# Designing a minibinder against a Fusarium oxysporum globin-profile protein

The target is a globin family profile domain-containing protein from Fusarium oxysporum, and the sequence used may be just one domain of it.

Target sequence: MASRPSPTSERPSYLDVLDNEHRKVLERAVRDLLSTEVAEVIYAQILDGLPTEKSLRDSSDYVKDHPVHSIQHTEICPGYVEKAREFSNQFDLSQLQIKFKTIKAFEDALPGSEQFSLRLIELVAVACHGIGAHLFDLDDGAHKHKVYEEWRQTVLEEKERRVESQRYYDPPPIAFCHRVYRYPE

Starting binder, 66 residues: MKKSREKLFQKLMEKNFGKKDVKGKDLYRIFKRLIKLSSDDDFYFFTFRDFIRLLAEMVKVVLKLT

Folding the sequences together gives this model.
């Protein structure tokens, strides 16, 4: 078999580069996490295309324009919790690509050490981000195409009006939950 | 990120997780990593509340396995 090129630290890699001991623990951790009620609800919101009002609690003034409020999205639309659960039962971790340096940092951590637990949490968190991005790209959410895009377009138009007066603008993010992470209150 | 955001993060982790088995500063570093991923990808698909809850579940799962 032809030798594989050595990954660089910034290049994405599949998880099959992990030895069996590290890979088994990671697979178990991701499966256990995905089966929790917390994870199912969170990923169901991504599949639905909008978070619930409870999820956006403590928002700032600019978050008040989020479509969650105008449509009173207090519950996940019917069917999306079941879809999240089905995804969790069928998910194959081998499909993910994660930067090699993150994978290597976990593999270099000695089982039983504090670093092993910390690196495992980090790798699970990065995997969860990749899973979220995948589920958000699916094109069947109740709110992904209409409510979110209408709101996004309004924000873009407002920023363009300001830029024409100031010759500068910063377009809004494409994701369903805008800059809440940058300005937690 | 400012120290006030780090303090808020630590309080929310303590509230949701309840114990000091994992250093809040290390978890804050992981949180910052995910914010950077979201910023680089222009993908913000976890609310702050949901991310904190999910991270608390990750810690619980990992500590049970390790």
């Amino acid at each position: 078999m032809a030798s594989r090129p050595s990954p660089t630290s910034e290049r994405p890699s599949y998880l099959d580069v992990l030895d069996n001991e590290h890979r088994k623990v990671l697979e178990r951790a991701v499966r256990d996490l995905l089966s929790t009620e917390v994870a199912e609800v969170i990923y169901a919101q991504i599949l639905d295309g909008l978070p619930t009002e409870k999820s956006l609690r403590d928002s700032s003034d600019y978050v008040k324009d989020h479509p969650v409020h105008s449509i009173q999205h207090t519950e996940i639309c019917p069917g999306y919790v079941e879809k999240a659960r089905e995804f969790s039962n069928q998910f194959d971790l081998s499909q993910l690509q994660i930067k090699f340096k993150t994978i290597k940092a976990f593999e270099d951590a000695l089982p039983g050490s504090e670093q092993f637990s910390l690196r495992l949490i980090e790798l699970v968190a990065v995997a969860c981000h990749g899973i979220g991005a995948h589920l958000f790209d699916l094109d069947d959410g109740a709110h992904k195409h209409k409510v979110y895009e209408e709101w996004r377009q309004t924000v873009l138009e407002e920023k363009e009006r300001r830029v024409e007066s100031q010759r500068y603008y910063d377009p809004p993010p494409i994701a369903f939950c805008h800059r809440v992470y940058r300005y937690p209150e | 990120m400012k120290k006030s955001r780090e303090k808020l993060f630590q309080k929310l982790m303590e509230k949701n997780f309840g114990k000091k088995d994992v250093k809040g500063k290390d978890l804050y570093r992981i949180f910052k990593r995910l914010i950077k991923l979201s910023s680089d990808d222009d993908f913000y698909f976890f609310t702050f509340r949901d991310f904190i809850r999910l991270l608390a579940e990750m810690v619980k799962v990992v500590l049970k396995l390790t």

The site is mostly helical. It includes a nonpolar stretch around target L33, I42, I121 and C128, a polar edge at Q45 and S55, and a region running from H129 toward the loop at P173 to Y183. All structures and binding outcomes here come from a prediction model; none has been measured experimentally.

Each candidate carries several binder edits at once, so explanations that single one out are inferences. The parent sequence is the best design so far, and it stays in place unless a replacement is stated.

## Helix 3 and the loop before it

The first candidate combines R5->M, F51->Y and L54->K. It comes out far behind in the prediction, with no reliable binding arrangement. Binder L54 normally sits among target L33, A39, I42 and C128, while R5 and F51 make little or no contact. Placing a charged lysine in those nonpolar surroundings is the likeliest cause.

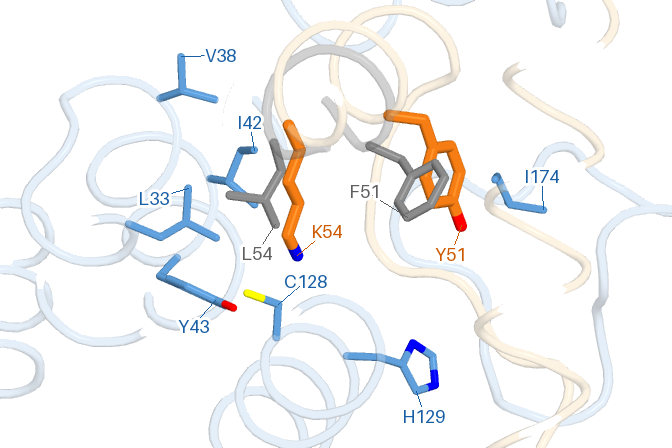
L54->K and F51->Y near target L33, I42 and C128, with old side chains in gray, new ones in orange and target residues in blue. Throughout, dashed lines are the polar contacts of just the one model drawn; a bond that most other predictions lack is treated as absent in the text.

With K23->H, E57->D and M58->K, predicted affinity is much lower, and the binder's placement is again uncertain. Binder M58, a helical turn beyond L54, lies against target L33, V124, A125 and C128, none of which offers lysine a countercharge. Shortening E57 beside target V38 may also matter; K23 has no lasting contact.

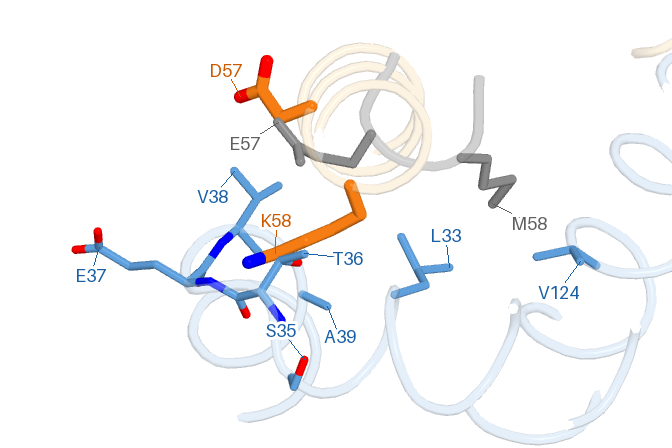
M58->K and E57->D, overlaid on the parent's pose, near target L33, V38 and V124.

Next come L8->H, I35->M and F46->E, and the modelled interface deteriorates sharply, leaving no trustworthy pose. Of these binder positions, only F46 steadily engages the target, through I42, Y43, I46 and C128. Glutamate probably fails to replace the ring's broad nonpolar surface and is costly to remove from water.

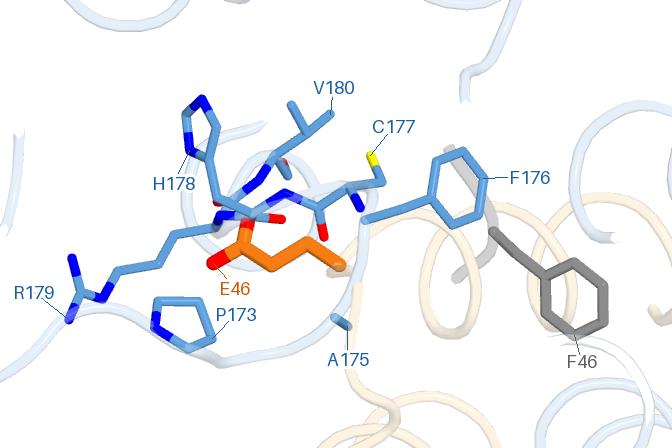
F46->E, overlaid on the parent's pose, with target P173, F176 and C177.

## The loop and the far end of helix 3

Y44->F, F48->A and V61->I leave predicted affinity about the same. Without its hydroxyl, binder residue 44 gives up a hydrogen bond to target R182 and moves from Y181 to H129, suggesting that bond is dispensable. Binder I61 keeps valine's partners, target A29, D32 and L33, and A48 only grazes the surface.

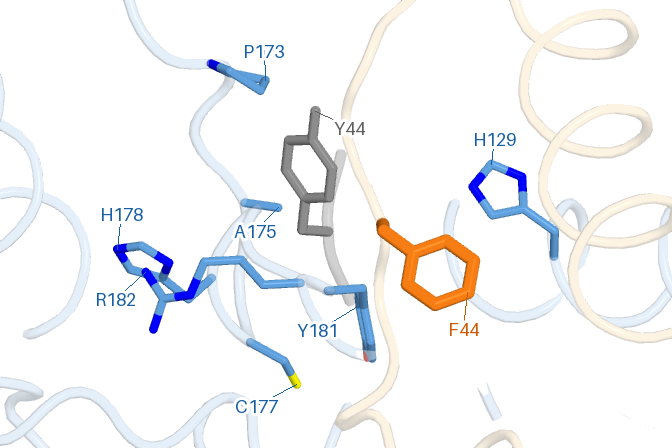
Y44->F with target H129, Y181 and R182.

The candidate with D26->W, F43->V and R49->E finishes level in the prediction. The binder shifts: its W26 still meets target L118, and its residue 43 trades target A133 for H178. Binder E49 escapes arginine's like-charge pairing with target K54 but lands against D58, perhaps exchanging one repulsion for another.

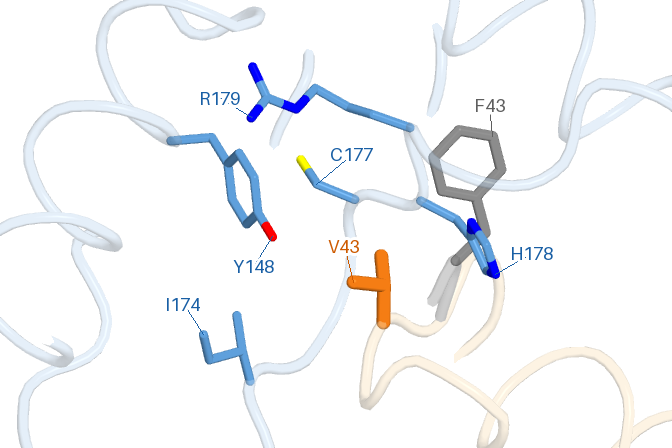
F43->V, with the old binder overlaid on the new pose, near target I174, C177 and H178.

Predicted affinity is lower with L8->N, D42->F and V62->Y. Binder F42 gains contact with target A125 and H129, and N8 stays clear of the target. Binder Y62 hydrogen-bonds to target S117 but loses valine's contact with L120, while binder T66 lets go of target F116 and S117. The bulky ring may unseat the binder's tail.

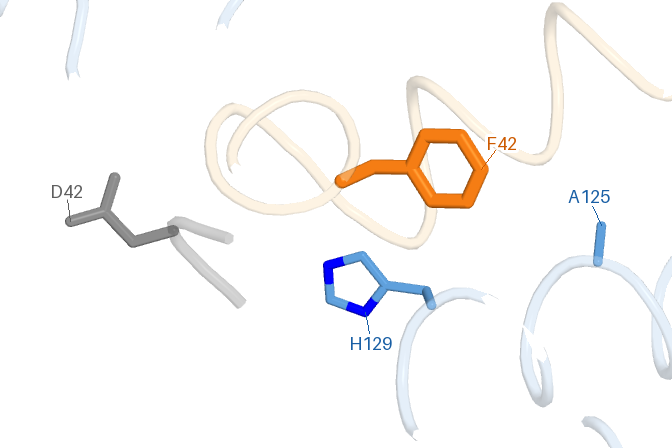
D42->F, with the old binder overlaid on the new pose, beside target A125 and H129.

R5->M, L55->N and V61->H bring no real change in predicted affinity, although the pose shifts. Binder H61 leaves target A29 and L33 to lie against D32 and T36, so this position seems able to accept a polar group. Binder M5 rests on target Y183 and P184, and N55 remains marginal. Tolerance of M5 here also strengthens the suspicion against L54->K earlier.

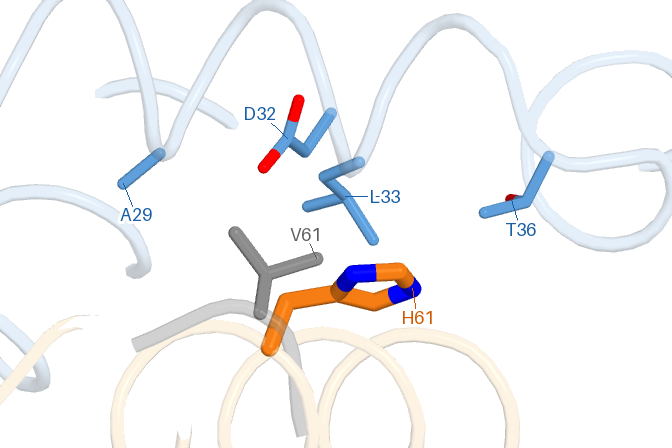
V61->H among target A29, D32, L33 and T36.

With I30->L, F45->Y and V61->L, the modelled interface improves, and this candidate becomes the parent sequence. Binder Y45 keeps target H129, G132 and A133 and exchanges I46 for F136, a plausible aromatic partner. Binder L30 loses touch with target I121 and E122, and L61 retains D32 and L33. Meanwhile helix 1 engages, bringing binder L8 to target I121 and binder K11 and K15 to target L118. The gain could come from the tyrosine, from this rearrangement or from both.

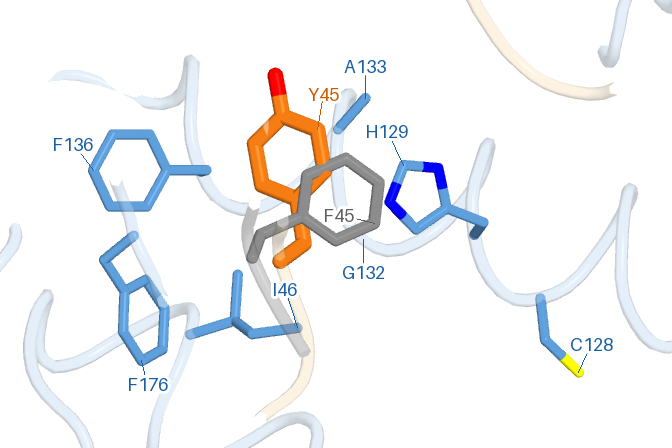
F45->Y with target I46, H129, G132, A133 and F136.

F43->Y, V59->I and L61->W put the next candidate far behind in the prediction, without a dependable pose. In the parent, binder F43 fits against target F136, F176, C177 and H178, where an added hydroxyl may lack room. Tryptophan may likewise be too large beside target D32 and L33. Binder V59 only brushes target I121, making it a weaker suspect.

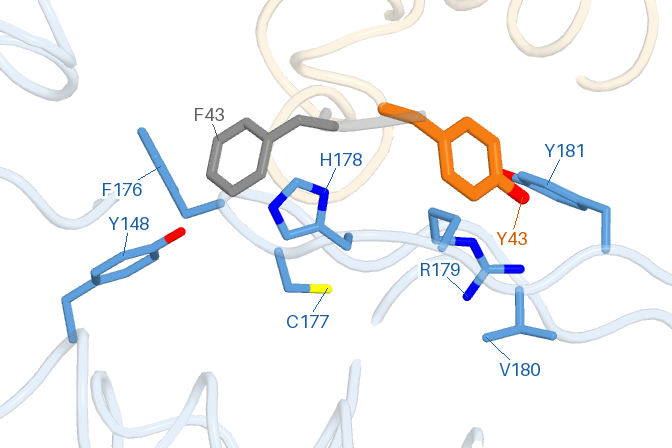
F43->Y, overlaid on the parent's pose, near target F176, C177 and H178.

## The middle of helix 3 and the end of helix 2

The modelled interface deteriorates severely under F48->A, R49->M and L54->R, and no convincing placement emerges. Binder F48 bonds to target D61 through its backbone, which alanine could also do, and R49 lies by target K54 and S55. Both positions tolerated edits in the earlier parent. Suspicion therefore falls on another positive charge replacing binder L54 among target L33, A39, I42 and C128.

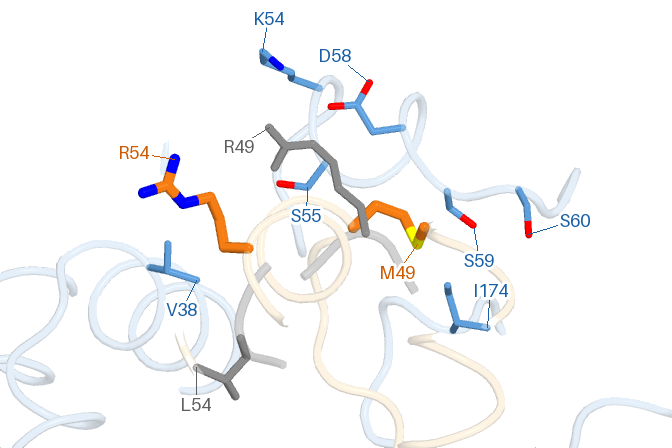
R49->M and L54->R near target V38, K54 and S55.

K32->M, I35->L and S38->D give lower predicted affinity. Binder M32 loses target Y181, and L35 retains only a glancing touch on target H129. Binder D38 moves to target K99, abandoning serine's contact with V126 and hydrogen bond to H129. Binder F43 also loses its backbone bond to that histidine, so a looser hold there may explain the decline.

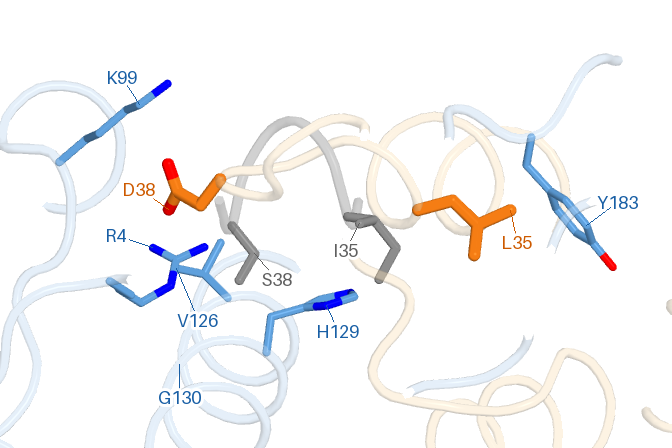
S38->D and I35->L near target K99, V126 and H129.

A candidate carrying F46->L, L54->Y and L65->E comes out far behind in the prediction. The pose shifts, with binder L46 leaving the target I42, Y43 and I46 cluster and binder Y54 finding no stable partner. Binder E65 loses target A29 and hardly reaches R28, despite the opposite charge. Since L46 and Y54 both retain substantial nonpolar surface, shape appears to matter as well as hydrophobicity.

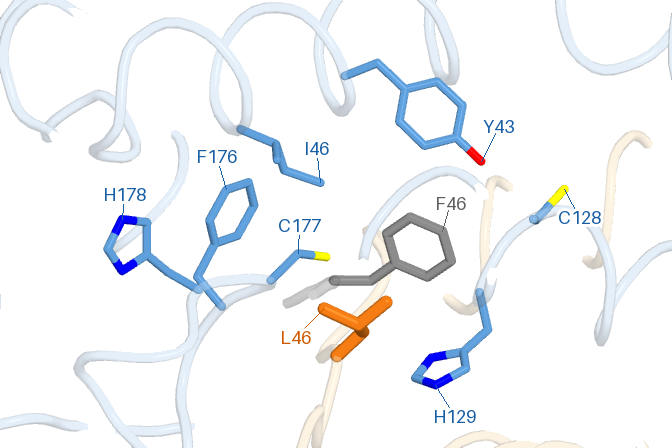
F46->L with target Y43, I46, C128 and H129.

## The polar edge and neighbouring nonpolar surfaces

After D42->N, D50->N and V59->Y, the modelled interface deteriorates. Binder N50 keeps target I42 and the hydrogen bond to Q45 but loses the one to S55, for which aspartate may be the better acceptor. Binder residue 42 trades its backbone bond with target R179 for one with H129, and Y59 stays peripheral. The pose also shifts, stripping away contacts made by binder L8 and K11.

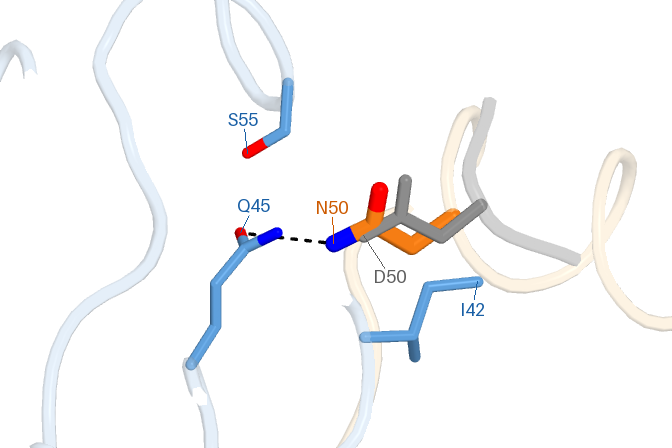
D50->N beside target I42, Q45 and S55.

For F43->K, M58->I and L61->A, predicted affinity is higher, and the candidate takes over as parent sequence. Binder I58 keeps target L33, V124 and A125 and exchanges C128 for I121; unlike the earlier lysine, it preserves the nonpolar character of this spot. Binder A61 only skims target A29 and D32, suggesting bulk is unnecessary there. Binder K43 leaves the ring's former partners for target I174, and binder Y45 adds target A175. No edit is tested alone, so none can claim the gain.

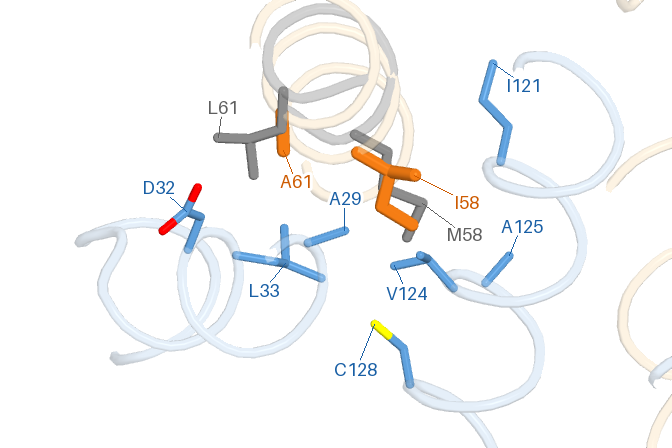
M58->I and L61->A with target A29, L33, I121, V124 and A125.

L12->I, K36->S and Y45->D yield much lower predicted affinity. Binder D45 forms a salt bridge with target R182 but forfeits tyrosine's contacts with H129, G132, A133, F136 and A175. In the shifted pose, binder I12 loses target L118 and I121, and binder S36 lacks the earlier backbone bond to target K99. The new ion pair appears poor compensation for so much lost packing.

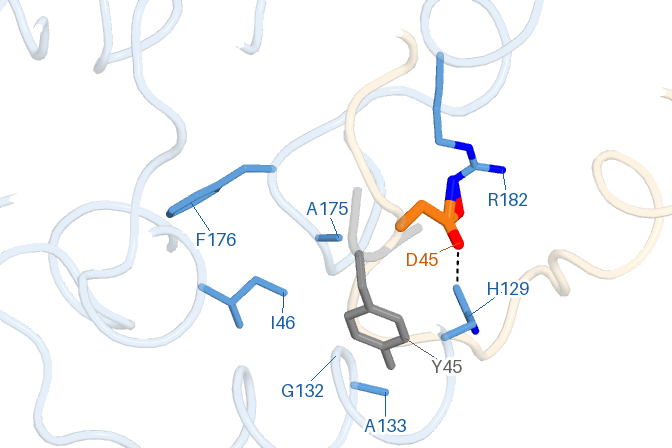
Y45->D with target H129, A133, A175 and R182.

With I35->L, D50->N and V62->F, the design falls far behind in the prediction. Binder L35 still contacts target H129, but N50 again loses the hydrogen bond to target S55, and this time binder T47 loses one to that serine too. Binder F62 keeps target S117 and L120 while losing I121, as does binder L12. A weakened polar network and an oversized ring are both plausible causes, though these modest changes do not fully explain the size of the drop.

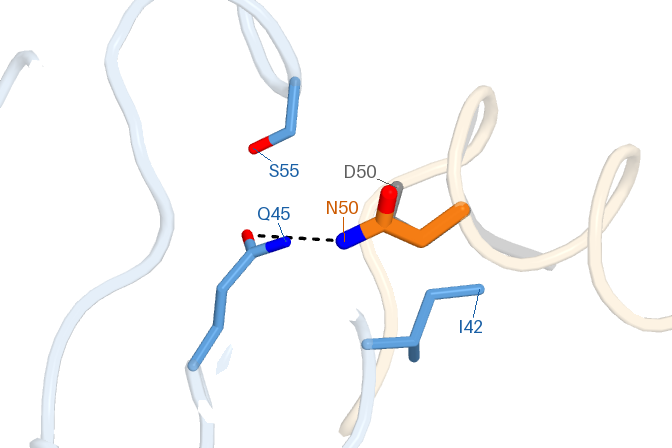
D50->N with target I42, Q45 and S55.

## What the target wants from a binder

The best design is the candidate that introduced F43->K, M58->I and L61->A, and it also carries I30->L and F45->Y. It comes out far ahead of the start in the prediction, with a confidently modelled interface.

Final sequence: MKKSREKLFQKLMEKNFGKKDVKGKDLYRLFKRLIKLSSDDDKYYFTFRDFIRLLAEIVKAVLKLT

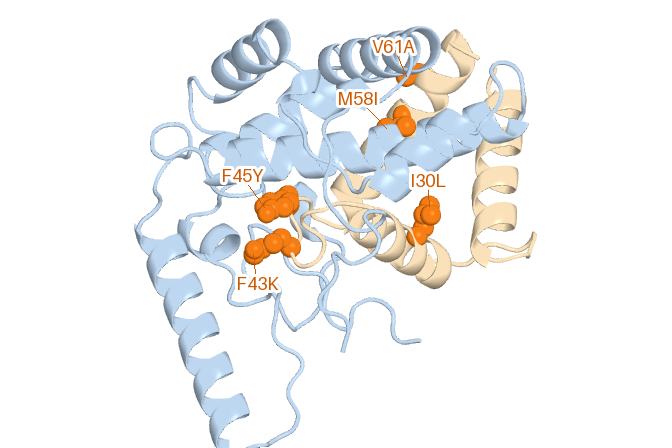
The final complex, with the target in pale blue, the binder in pale orange and side chains that differ from the start as orange spheres.

The predictions favor a closely fitted nonpolar core: binder F46 against target I42, Y43 and I46, leucine at binder 54 between target L33 and C128, and an uncharged, nonpolar residue such as isoleucine at binder 58. They favor an aromatic ring at binder 45, with tyrosine reaching target F136, and compact valine at binder 62.

Around that core, the favored design uses binder T47 and D50 to hydrogen-bond with target S55, and keeps binder S38 against target H129. Binder L8 and L12 cover target I121, while binder K11 and K15 form salt bridges with target E114 and E122. Binder positions 43 and 61 accept varied side chains, including lysine and alanine respectively.

Judging from these combined edits, the predictions argue against charges at binder 45, 46, 54 or 58, aromatic rings at 54 or 62, asparagine at 50, and possibly tyrosine at 43 or tryptophan at 61.